Q: The target is a PilZ domain-containing protein from an unclassified Butyrivibrio, and the binder is a nanobody.

Target sequence: MNITALAQGTELTVSTLIDNMPVNIKTKAISVMDDSLLVGPLKYHGQPIPAATQATAIAKMPSGISINFHLESVIPYENWNDTYYLLKGTEAISDADNQRKAERYVINALSKAVINHVTTTSAIIYDISIRGLSLLLGKSATAKAGDTIRLTFKPAGYTKAFEMNLTVVRNFKIGTYDAVGCKMRGIDSQLMTYILSVKKQKDEIKRAQSLSMVTVHDESAQDESNAVVQ

Starting binder: DVQLVESGGGLVQPGGSLRLSCAASGFTFSKASLGWFRQAPGKEREFIGSIMAIGNVTFYAVSEKGRFTISRDNSKNTLYLQMNSLRPEDTAVYYCAAKIRRTATDYTDYWGQGTLVTVSS

In silico complex, binder last:
């Protein structure tokens, strides 16, 4: 699904990186221009956000379902009363049975897994992509292809945990550890933004040591407690 | 060369109506975001409303409370301001403006000369 298929007035949350920090900004669809969707203003600390070539959006459909988009561009569109934005993108995971098309990033993150709604165990997320992940399960837990997993993890530096709904697709080994390959049954925009931030960190060539510098504290809603599970 | 020429100003009684026109030349009119502003004597210029190139989407300042209507006719390269229920406080010089997008992030603003509207009994 192209983002231009969204009806006027559709609520969107755009997620992007500003100064290497993930931010979420609510807006609404206004109109279509060529291959782009015009949306309302996107502001951070009261200022229009810069153009972006990597971002995500989640659209809240009239049916109540949410649709995730990968945005290849977020471009300011100046009008006399405010700065609006043109979005280009396509549905992220609209064809989600191919877990190996997306690049995977090793994160080794501690998580909590609920297998088949019954078994709760600690798990390690070995690697993650926008389509799926590999889990190392604790010795007392097993899973097989077709099993469902509700996975919760909180990355370092985040105030809220991510929750994911997974389907086990295979069993394999990572070194001496038993592992399961899982596909995501959906991805929200905040999780996609996190995954893209991991990619950026691993690809970064610049002097990024300044990322430990001042964190600007703001009373805006960007860091509100919101469980990002769709 | 970009030109914006307002017309249709004049004297009108309170409660009356007036339609302003802005004739445009020197740019692709259908691609410009257009706006109306006014400036009363001794006051700062005030935004009235705008109309985007895309989908003819209009925005209005809250203060005018739906008395004004902006429209555009791309076949005549003309922007309009329909003003109804005029009040003495609407007395001002009225300006049309065009915001021309040169690149994705580069814009140039152009202003008309203005037309005087006087609302008086």
């Amino acid at each position: 699904m192209n983002i231009t298929a969204l009806a006027q007035g559709t609520e969107l949350t755009v997620s992007t990186l500003i100064d290497n920090m993930p931010v979420n900004i609510k807006t609404k669809a206004i109109s279509v221009m060529d291959d782009s969707l015009l949306v309302g203003p996107l502001k951070y600390h009261g200022q229009p956000i810069p153009a972006a070539t990597q971002a995500t959006a989640i659209a809240k459909m009239p049916s109540g379902i949410s649709i995730n988009f990968h945005l290849e561009s977020v471009i300011p569109y100046e009008n006399w009363n405010d700065t609006y934005y043109l979005l280009k993108g396509t549905e992220a995971i609209s064809d989600a049975d191919n877990q190996r098309k997306a690049e995977r990033y090793v994160i080794n993150a501690l998580s909590k897994a609920v297998i088949n709604h019954v078994t709760t165990t600690s798990a390690i997320i070995y690697d993650i992509s926008i389509r799926g992940l590999s889990l190392l399960l604790g010795k007392s837990a097993t899973a097989k292809a077709g099993d469902t997993i509700r996975l919760t993890f909180k990355p370092a530096g985040y105030t809220k945990a991510f929750e994911m709904n997974l389907t086990v697709v295979r069993n394999f080994k990572i070194g001496t550890y038993d592992a399961v390959g899982c596909k995501m049954r959906g991805i929200d925009s905040q999780l996609m933004t996190y995954i893209l931030s991991v990619k950026k960190q691993k690809d970064e060539i610049k002097r990024a040591q300044s990322l430990s510098m001042v964190t600007v504290h703001d009373e805006s809603a960007q860091d509100e407690s919101n469980a990002v599970v769709q | 060369d970009v030109q914006l020429v307002e017309s249709g100003g004049g004297l009108v009684q309170p409660g009356g109506s007036l339609r302003l026109s802005c004739a445009a030349s020197g740019f692709t009119f259908s691609k410009a975001s257009l706006g109306w502003f006014r400036q009363a004597p001794g006051k700062e210029r005030e935004f009235i409303g705008s109309i985007m190139a895309i989908g003819n989407v209009t925005f209005y300042a809250v203060s005018e409370k739906g008395r004004f209507t902006i429209s555009r006719d791309n076949s005549k390269n003309t922007l309009y301001l329909q003003m109804n229920s005029l009040r003495p406080e609407d007395t001002a010089v009225y300006y049309c403006a065009a915001k021309i997008r040169r690149t994705a992030t580069d814009y140039t603003d152009y202003w008309g000369q203005g037309t005087l509207v006087t609302v008086s009994s």

How does this design sit on the target?

A: Every structure and outcome here is a computational prediction, and none comes from an assay. Numbering runs sequentially along each chain, without an antibody scheme. The target's Trp80, in a loop, lies against the binder's framework residues Phe37, Phe47 and Trp111 and part of CDR3. CDR2 covers target strand residues including Ile30, Met33, Leu38 and Tyr84, while CDR3 also meets Tyr77, Glu78 and Asn79.

Q: The first step changes the binder's lysine 99 to arginine. What happens?

A: Lys99, in CDR3, rests against target Glu78, Asn79 and Trp80. The mutant ranks far higher and becomes the reference, the design on which further mutations are made and judged. Arg99 keeps the Trp80 contact and hydrogen-bonds to the Glu78 backbone. The pose shifts, and although some bonds are lost, binder Arg101 and Tyr107 form new ones to Glu78, as Asp109 does to Trp80. The longer reach of arginine's guanidinium group probably helps settle the whole loop.

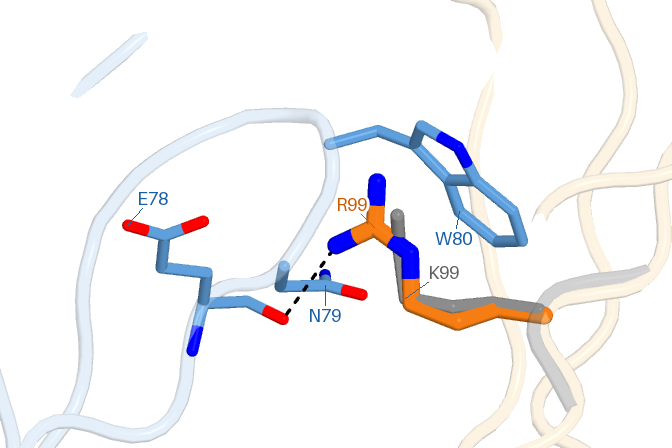
Lysine 99 to arginine, with the old side chain gray, the new one orange, and target Glu78, Asn79 and Trp80 blue. Here and below, any dashes link polar atoms that lie close in one sampled model; the text follows the consensus of the predictions, so the two can differ.

Q: What about arginine 99 to methionine?

A: Arg99 bonds to the target's Glu78 backbone and leans on Trp80. With methionine the design ranks far lower, so arginine stays. Met99 touches Glu78, Asn79 and Trp80, but the pose moves and binder Tyr107 loses its bond to Glu78. Methionine's side chain cannot donate a hydrogen bond, and packing apparently does not compensate.

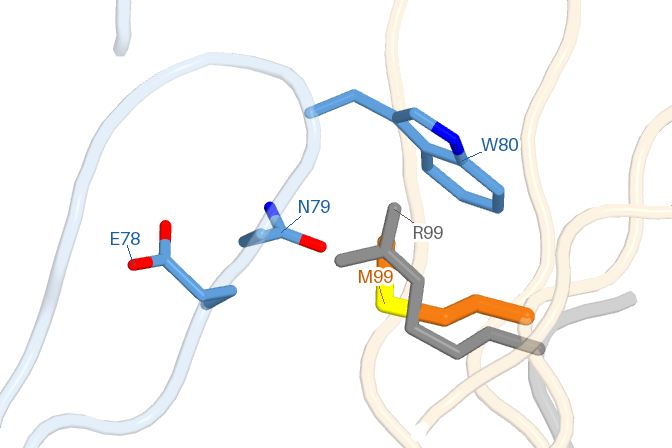
Arginine 99 to methionine, beside target Glu78, Asn79 and Trp80.

Q: And glycine 55 to arginine, in CDR2?

A: Gly55 only grazes target Ser31. The ranking is about the same, and the reference is unchanged. Despite a shift in pose, Arg55 merely brushes Ser31 and Val32, so it seems to find no useful partner.

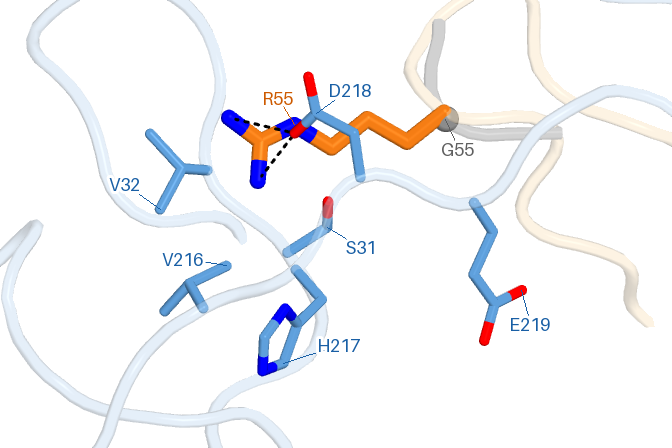
Glycine 55 to arginine, with target Ser31, Val32 and Val216 through Glu219.

Q: How does arginine 101 to histidine fare?

A: Arg101, in CDR3, lies along target Tyr77 and hydrogen-bonds to both that residue and the Glu78 backbone. Histidine ranks lower and is dropped. It still touches Tyr77 but makes neither bond, and in the altered pose binder Tyr107 loses its bond to Glu78. The ring is probably too short to reach arginine's partners.

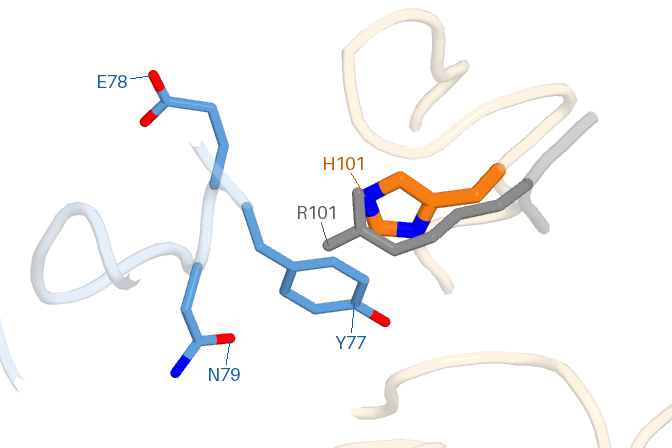
Arginine 101 to histidine, near target Tyr77, Glu78 and Asn79.

Q: What does serine 33 to aspartate do?

A: In the reference, this CDR1 serine has only faint contact with target Tyr77 and Trp80. The mutation ranks higher and is carried forward. The pose adjusts, with Asp33 sitting against Tyr77 and hydrogen-bonding to it. A carboxylate is a good acceptor for a tyrosine hydroxyl, which may explain the gain.

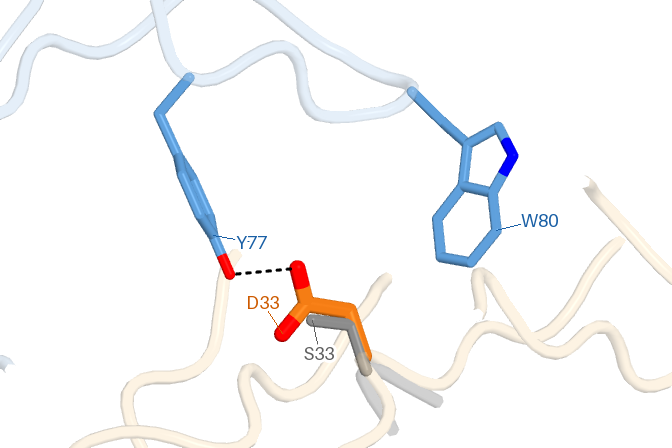
Serine 33 to aspartate, with target Tyr77 and Trp80.

Q: The next step pairs leucine 34 to tyrosine with arginine 99 to glycine. What follows?

A: Leu34, in CDR1, scarcely reaches target Trp80, while Arg99 contacts that ring and bonds to the Glu78 backbone. The pair ranks far lower and is discarded. No pose is predicted reliably enough to describe new contacts. Losing the arginine is a plausible cause, but a bulky tyrosine at a usually inward-facing position could also contribute.

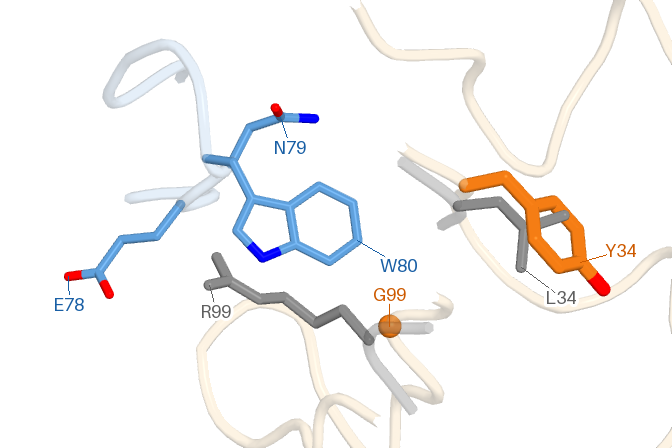
Leucine 34 to tyrosine and arginine 99 to glycine, with target Glu78, Asn79 and Trp80.

Q: What about isoleucine 54 to phenylalanine together with arginine 101 to methionine?

A: Ile54, in CDR2, touches target Met33 and Leu38, and Arg101 bonds to Tyr77 and the Glu78 backbone. This variant ranks far lower, leaving the reference in place. Phe54 retains only Met33, Met101 hardly meets Tyr77, and binder Met52 loses touch with target Asn79 and Tyr84. The missing arginine bonds probably matter, as with histidine, though neither mutation can be blamed alone.

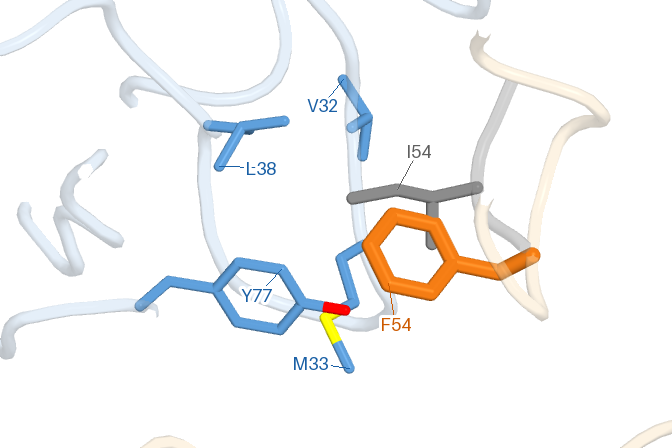
Isoleucine 54 to phenylalanine, near target Val32, Met33, Leu38 and Tyr77.

Q: And arginine 99 to tyrosine?

A: Arg99 spans the target's Glu78 backbone and Trp80. Tyrosine ranks far lower and is not kept. It lies against Asn79 and Trp80 without the backbone bond, and binder Asp109 stops bonding to Trp80. A rigid ring seems unable to put a donor where arginine does.

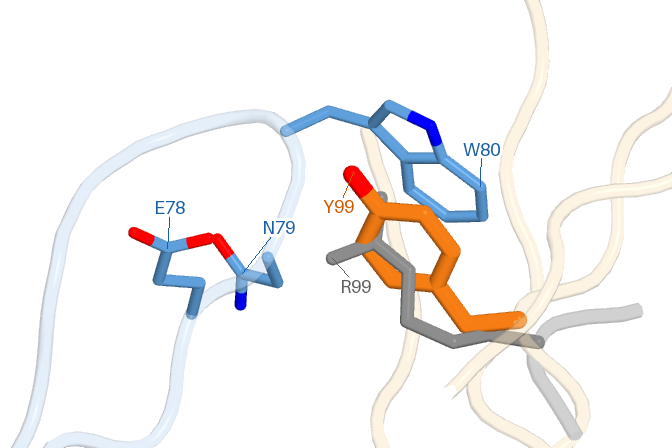
Arginine 99 to tyrosine, beside target Glu78, Asn79 and Trp80.

Q: What comes of methionine 52 to glutamine plus glycine 55 to leucine?

A: In CDR2, Met52 contacts target Leu38, Tyr77, Asn79 and Tyr84, while Gly55 skims Ser31. Together the mutations rank lower, and neither is retained. Gln52 hydrogen-bonds to Tyr77 and Asn79, and Leu55 meets Met33, Leu38 and Tyr77. These contacts look favorable and do not explain the drop.

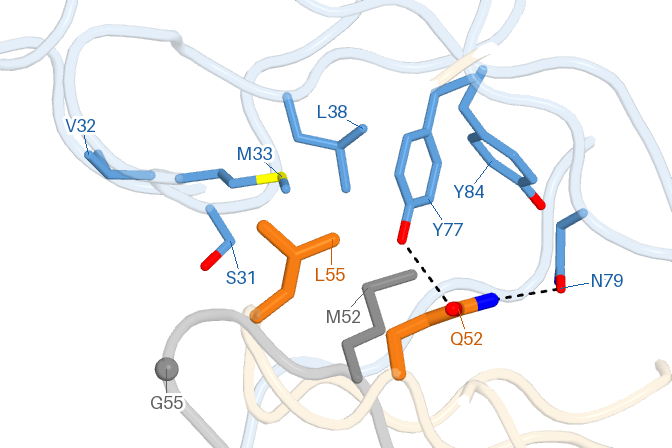
Methionine 52 to glutamine and glycine 55 to leucine, with target Met33, Leu38, Tyr77, Asn79 and Tyr84.

Q: And methionine 52 to serine plus alanine 104 to proline?

A: Met52 has those same contacts, and Ala104, in CDR3, lightly brushes target Ile75, Pro76, Tyr77 and Leu86. The combination ranks higher, so both join Arg99 and Asp33 in the reference. Pro104 nestles against Ile75, Tyr77 and Leu86, while Ser52 makes little contact. The pose shifts, bringing binder Val57 onto target Met33 and costing Arg101 its bond to Tyr77. Proline may fill a hydrophobic patch and stiffen the loop, and serine may make room, but their contributions cannot be separated.

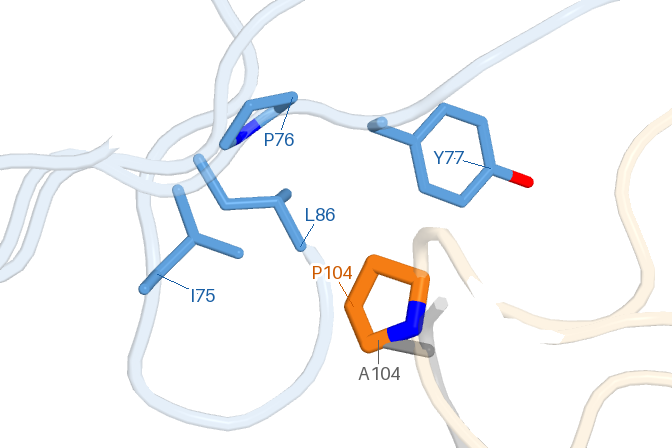
Alanine 104 to proline, with target Ile75, Pro76, Tyr77 and Leu86.

Q: What happens with threonine 58 to histidine?

A: Thr58, in CDR2, has no lasting contact with the target. The design ranks about level with the reference, which keeps threonine. His58 touches and hydrogen-bonds to Gln230, the target's terminal residue. A chain end is often mobile, so a bond there may be worth little.

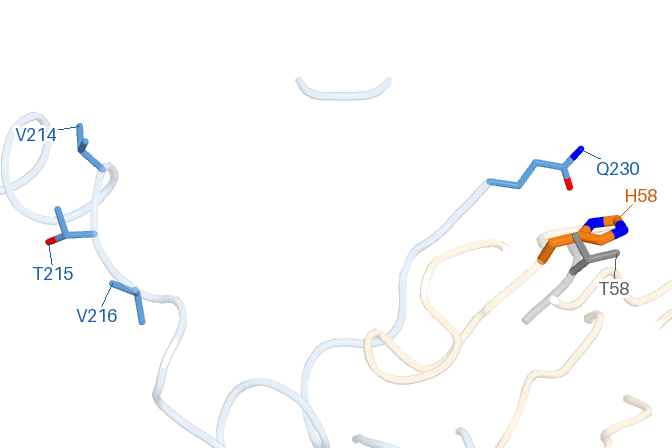
Threonine 58 to histidine, near target Val214, Thr215, Val216 and Gln230.

Q: How does arginine 99 to methionine fare in this reference?

A: Arg99 still bonds to the target's Glu78 backbone and adjoins Trp80. Methionine again ranks far lower and is set aside. It touches only Trp80, and as the pose moves, binder Asp33 parts from Trp80 and Phe59 from Asn79. The mutations gained in between do not appear to replace arginine's bond.

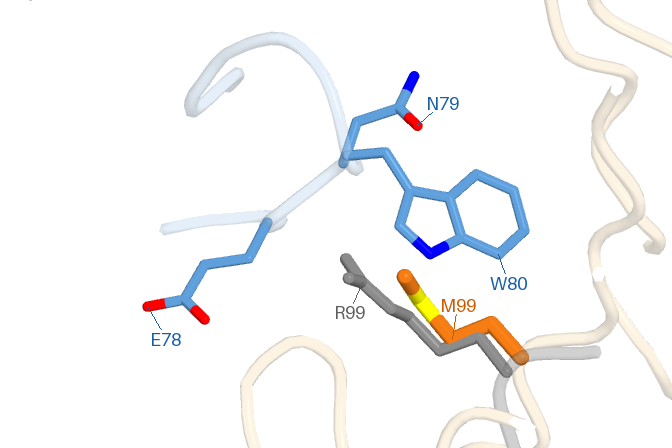
Arginine 99 to methionine, with target Glu78, Asn79 and Trp80.

Q: What about aspartate 109 to arginine?

A: Asp109, in CDR3, touches target Trp80 and hydrogen-bonds to it. The charge reversal ranks far lower, so aspartate remains. Arg109 still meets the ring but cannot accept a bond from its indole NH, and binder Tyr107 no longer rests on Glu78. Another positive charge near Arg99 may also unsettle the loop.

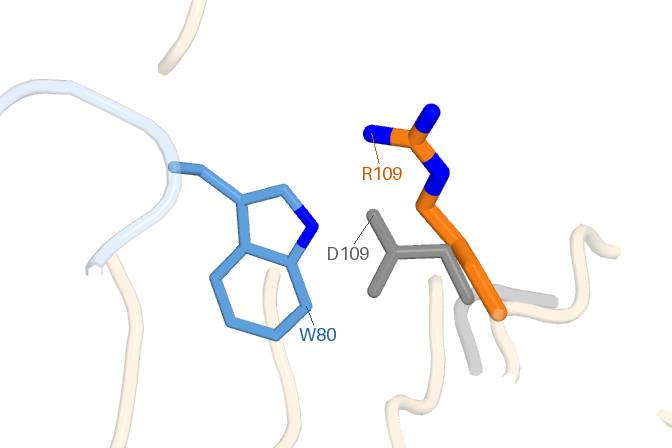
Aspartate 109 to arginine, beside target Trp80.

Q: And valine 57 to phenylalanine?

A: Val57, in CDR2, fits against target Met33 and Leu38. This step ranks far lower and is not carried forward. Phe57 lies on Ile30 and Ser31 instead, and the shifted pose separates binder Ile54 from target Asp34 and Phe59 from Asn79. The ring is probably too large for valine's place.

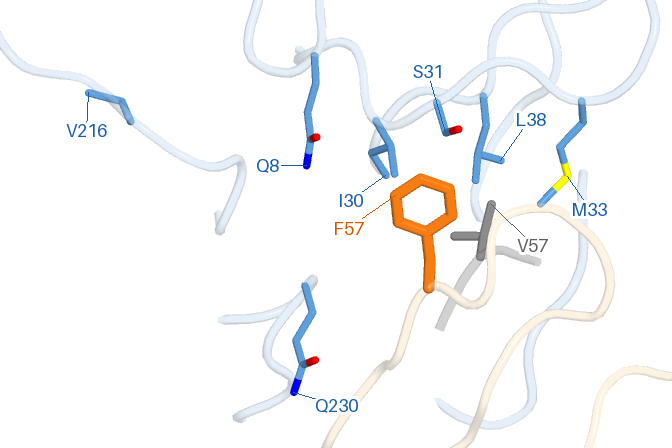
Valine 57 to phenylalanine, with target Ile30, Ser31, Met33 and Leu38.

Q: What does arginine 99 to glutamine give?

A: Arg99 has its bond to the target's Glu78 backbone and its contact with Trp80. Glutamine ranks far lower, and the reference holds. Gln99 keeps only Trp80, and the losses elsewhere include binder Ser50's bond to Asn79. Glutamine can donate hydrogen bonds, but it is shorter and uncharged, which likely makes it a poor substitute.

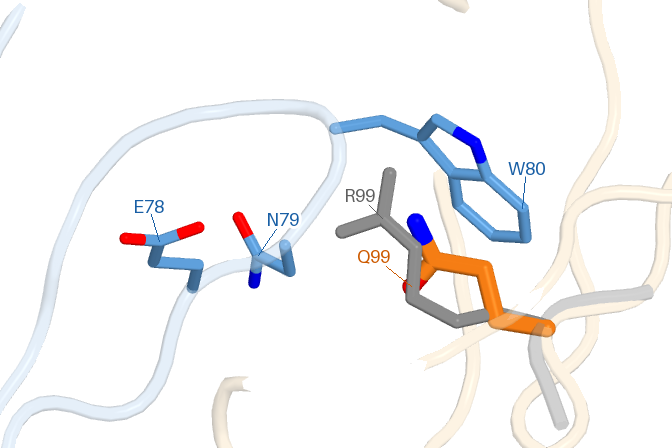
Arginine 99 to glutamine, near target Glu78, Asn79 and Trp80.

Q: How about threonine 105 to asparagine?

A: Thr105, in CDR3, sits against target Pro76 and Glu78. The rank is essentially unchanged, and threonine stays. Asn105 makes the same contacts, suggesting that either small polar residue serves. Binder Tyr60 gains a bond to target Gln230 with no evident benefit.

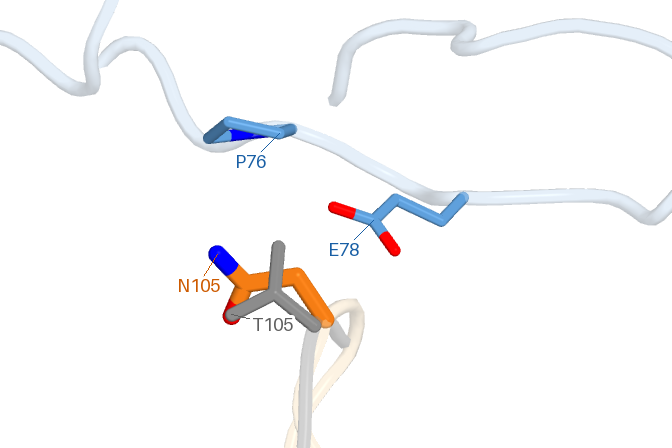
Threonine 105 to asparagine, beside target Pro76 and Glu78.

Q: And phenylalanine 59 to tyrosine?

A: Phe59, in CDR2, contacts target Leu38, Asn79 and Tyr84. With the added hydroxyl, the design ranks far lower and is dropped. Tyr59 keeps Tyr84 but trades Leu38 and Asn79 for Asn81. The pose changes too, drawing binder Ile54 off Asp34 and Val57 off Met33. The hydroxyl may be hard to accommodate beside Leu38, displacing CDR2.

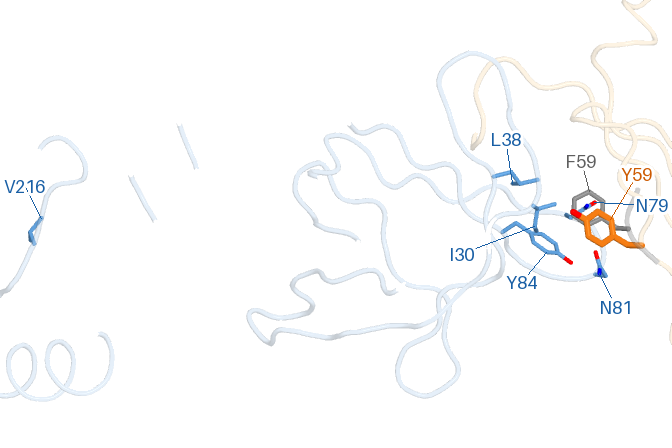
Phenylalanine 59 to tyrosine, with target Leu38, Asn79, Asn81 and Tyr84.

Q: Which design is best overall?

A: It combines serine 33 to aspartate, methionine 52 to serine, lysine 99 to arginine and alanine 104 to proline. It ranks far higher than the start, and its interface is predicted with confidence.

Final binder: DVQLVESGGGLVQPGGSLRLSCAASGFTFSKADLGWFRQAPGKEREFIGSISAIGNVTFYAVSEKGRFTISRDNSKNTLYLQMNSLRPEDTAVYYCAARIRRTPTDYTDYWGQGTLVTVSS

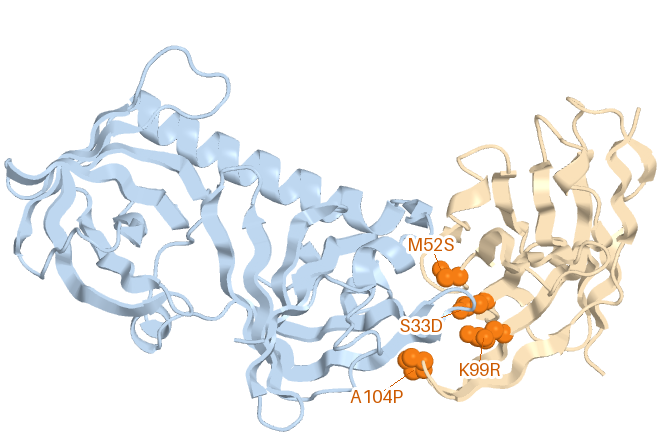
The final complex, with the target pale blue, the binder pale orange and the side chains that differ from the start as orange spheres.

Q: What does this target want from a binder?

A: The predictions favor a binder that surrounds target Trp80 and hydrogen-bonds along the stretch from Tyr77 to Trp80. Binder Phe37, Phe47 and Ala97 give the tryptophan nonpolar neighbors, and Asp109 supplies an acceptor. Arginines at 99 and 101 reach the Glu78 backbone, with the clearest evidence at 99, where lysine, methionine, tyrosine and glutamine all rank far lower. Binder Asp33 bonds to Tyr77, Ser50 to Asn79 and Tyr107 to Glu78.

Around that center, they favor closely fitted nonpolar side chains: binder Ile54 and Val57 against target Met33, and Phe59 against Leu38 and Tyr84. Pro104, by target Ile75 and Leu86, is favored in combination with a small Ser52.

They disfavor replacing either arginine, reversing the charge at 109, or adding a ring at 57 or a hydroxyl at 59. The single mutations at 55, 58 and 105 make little difference, and extra bonds to the target's chain end bring no clear gain in predicted binding.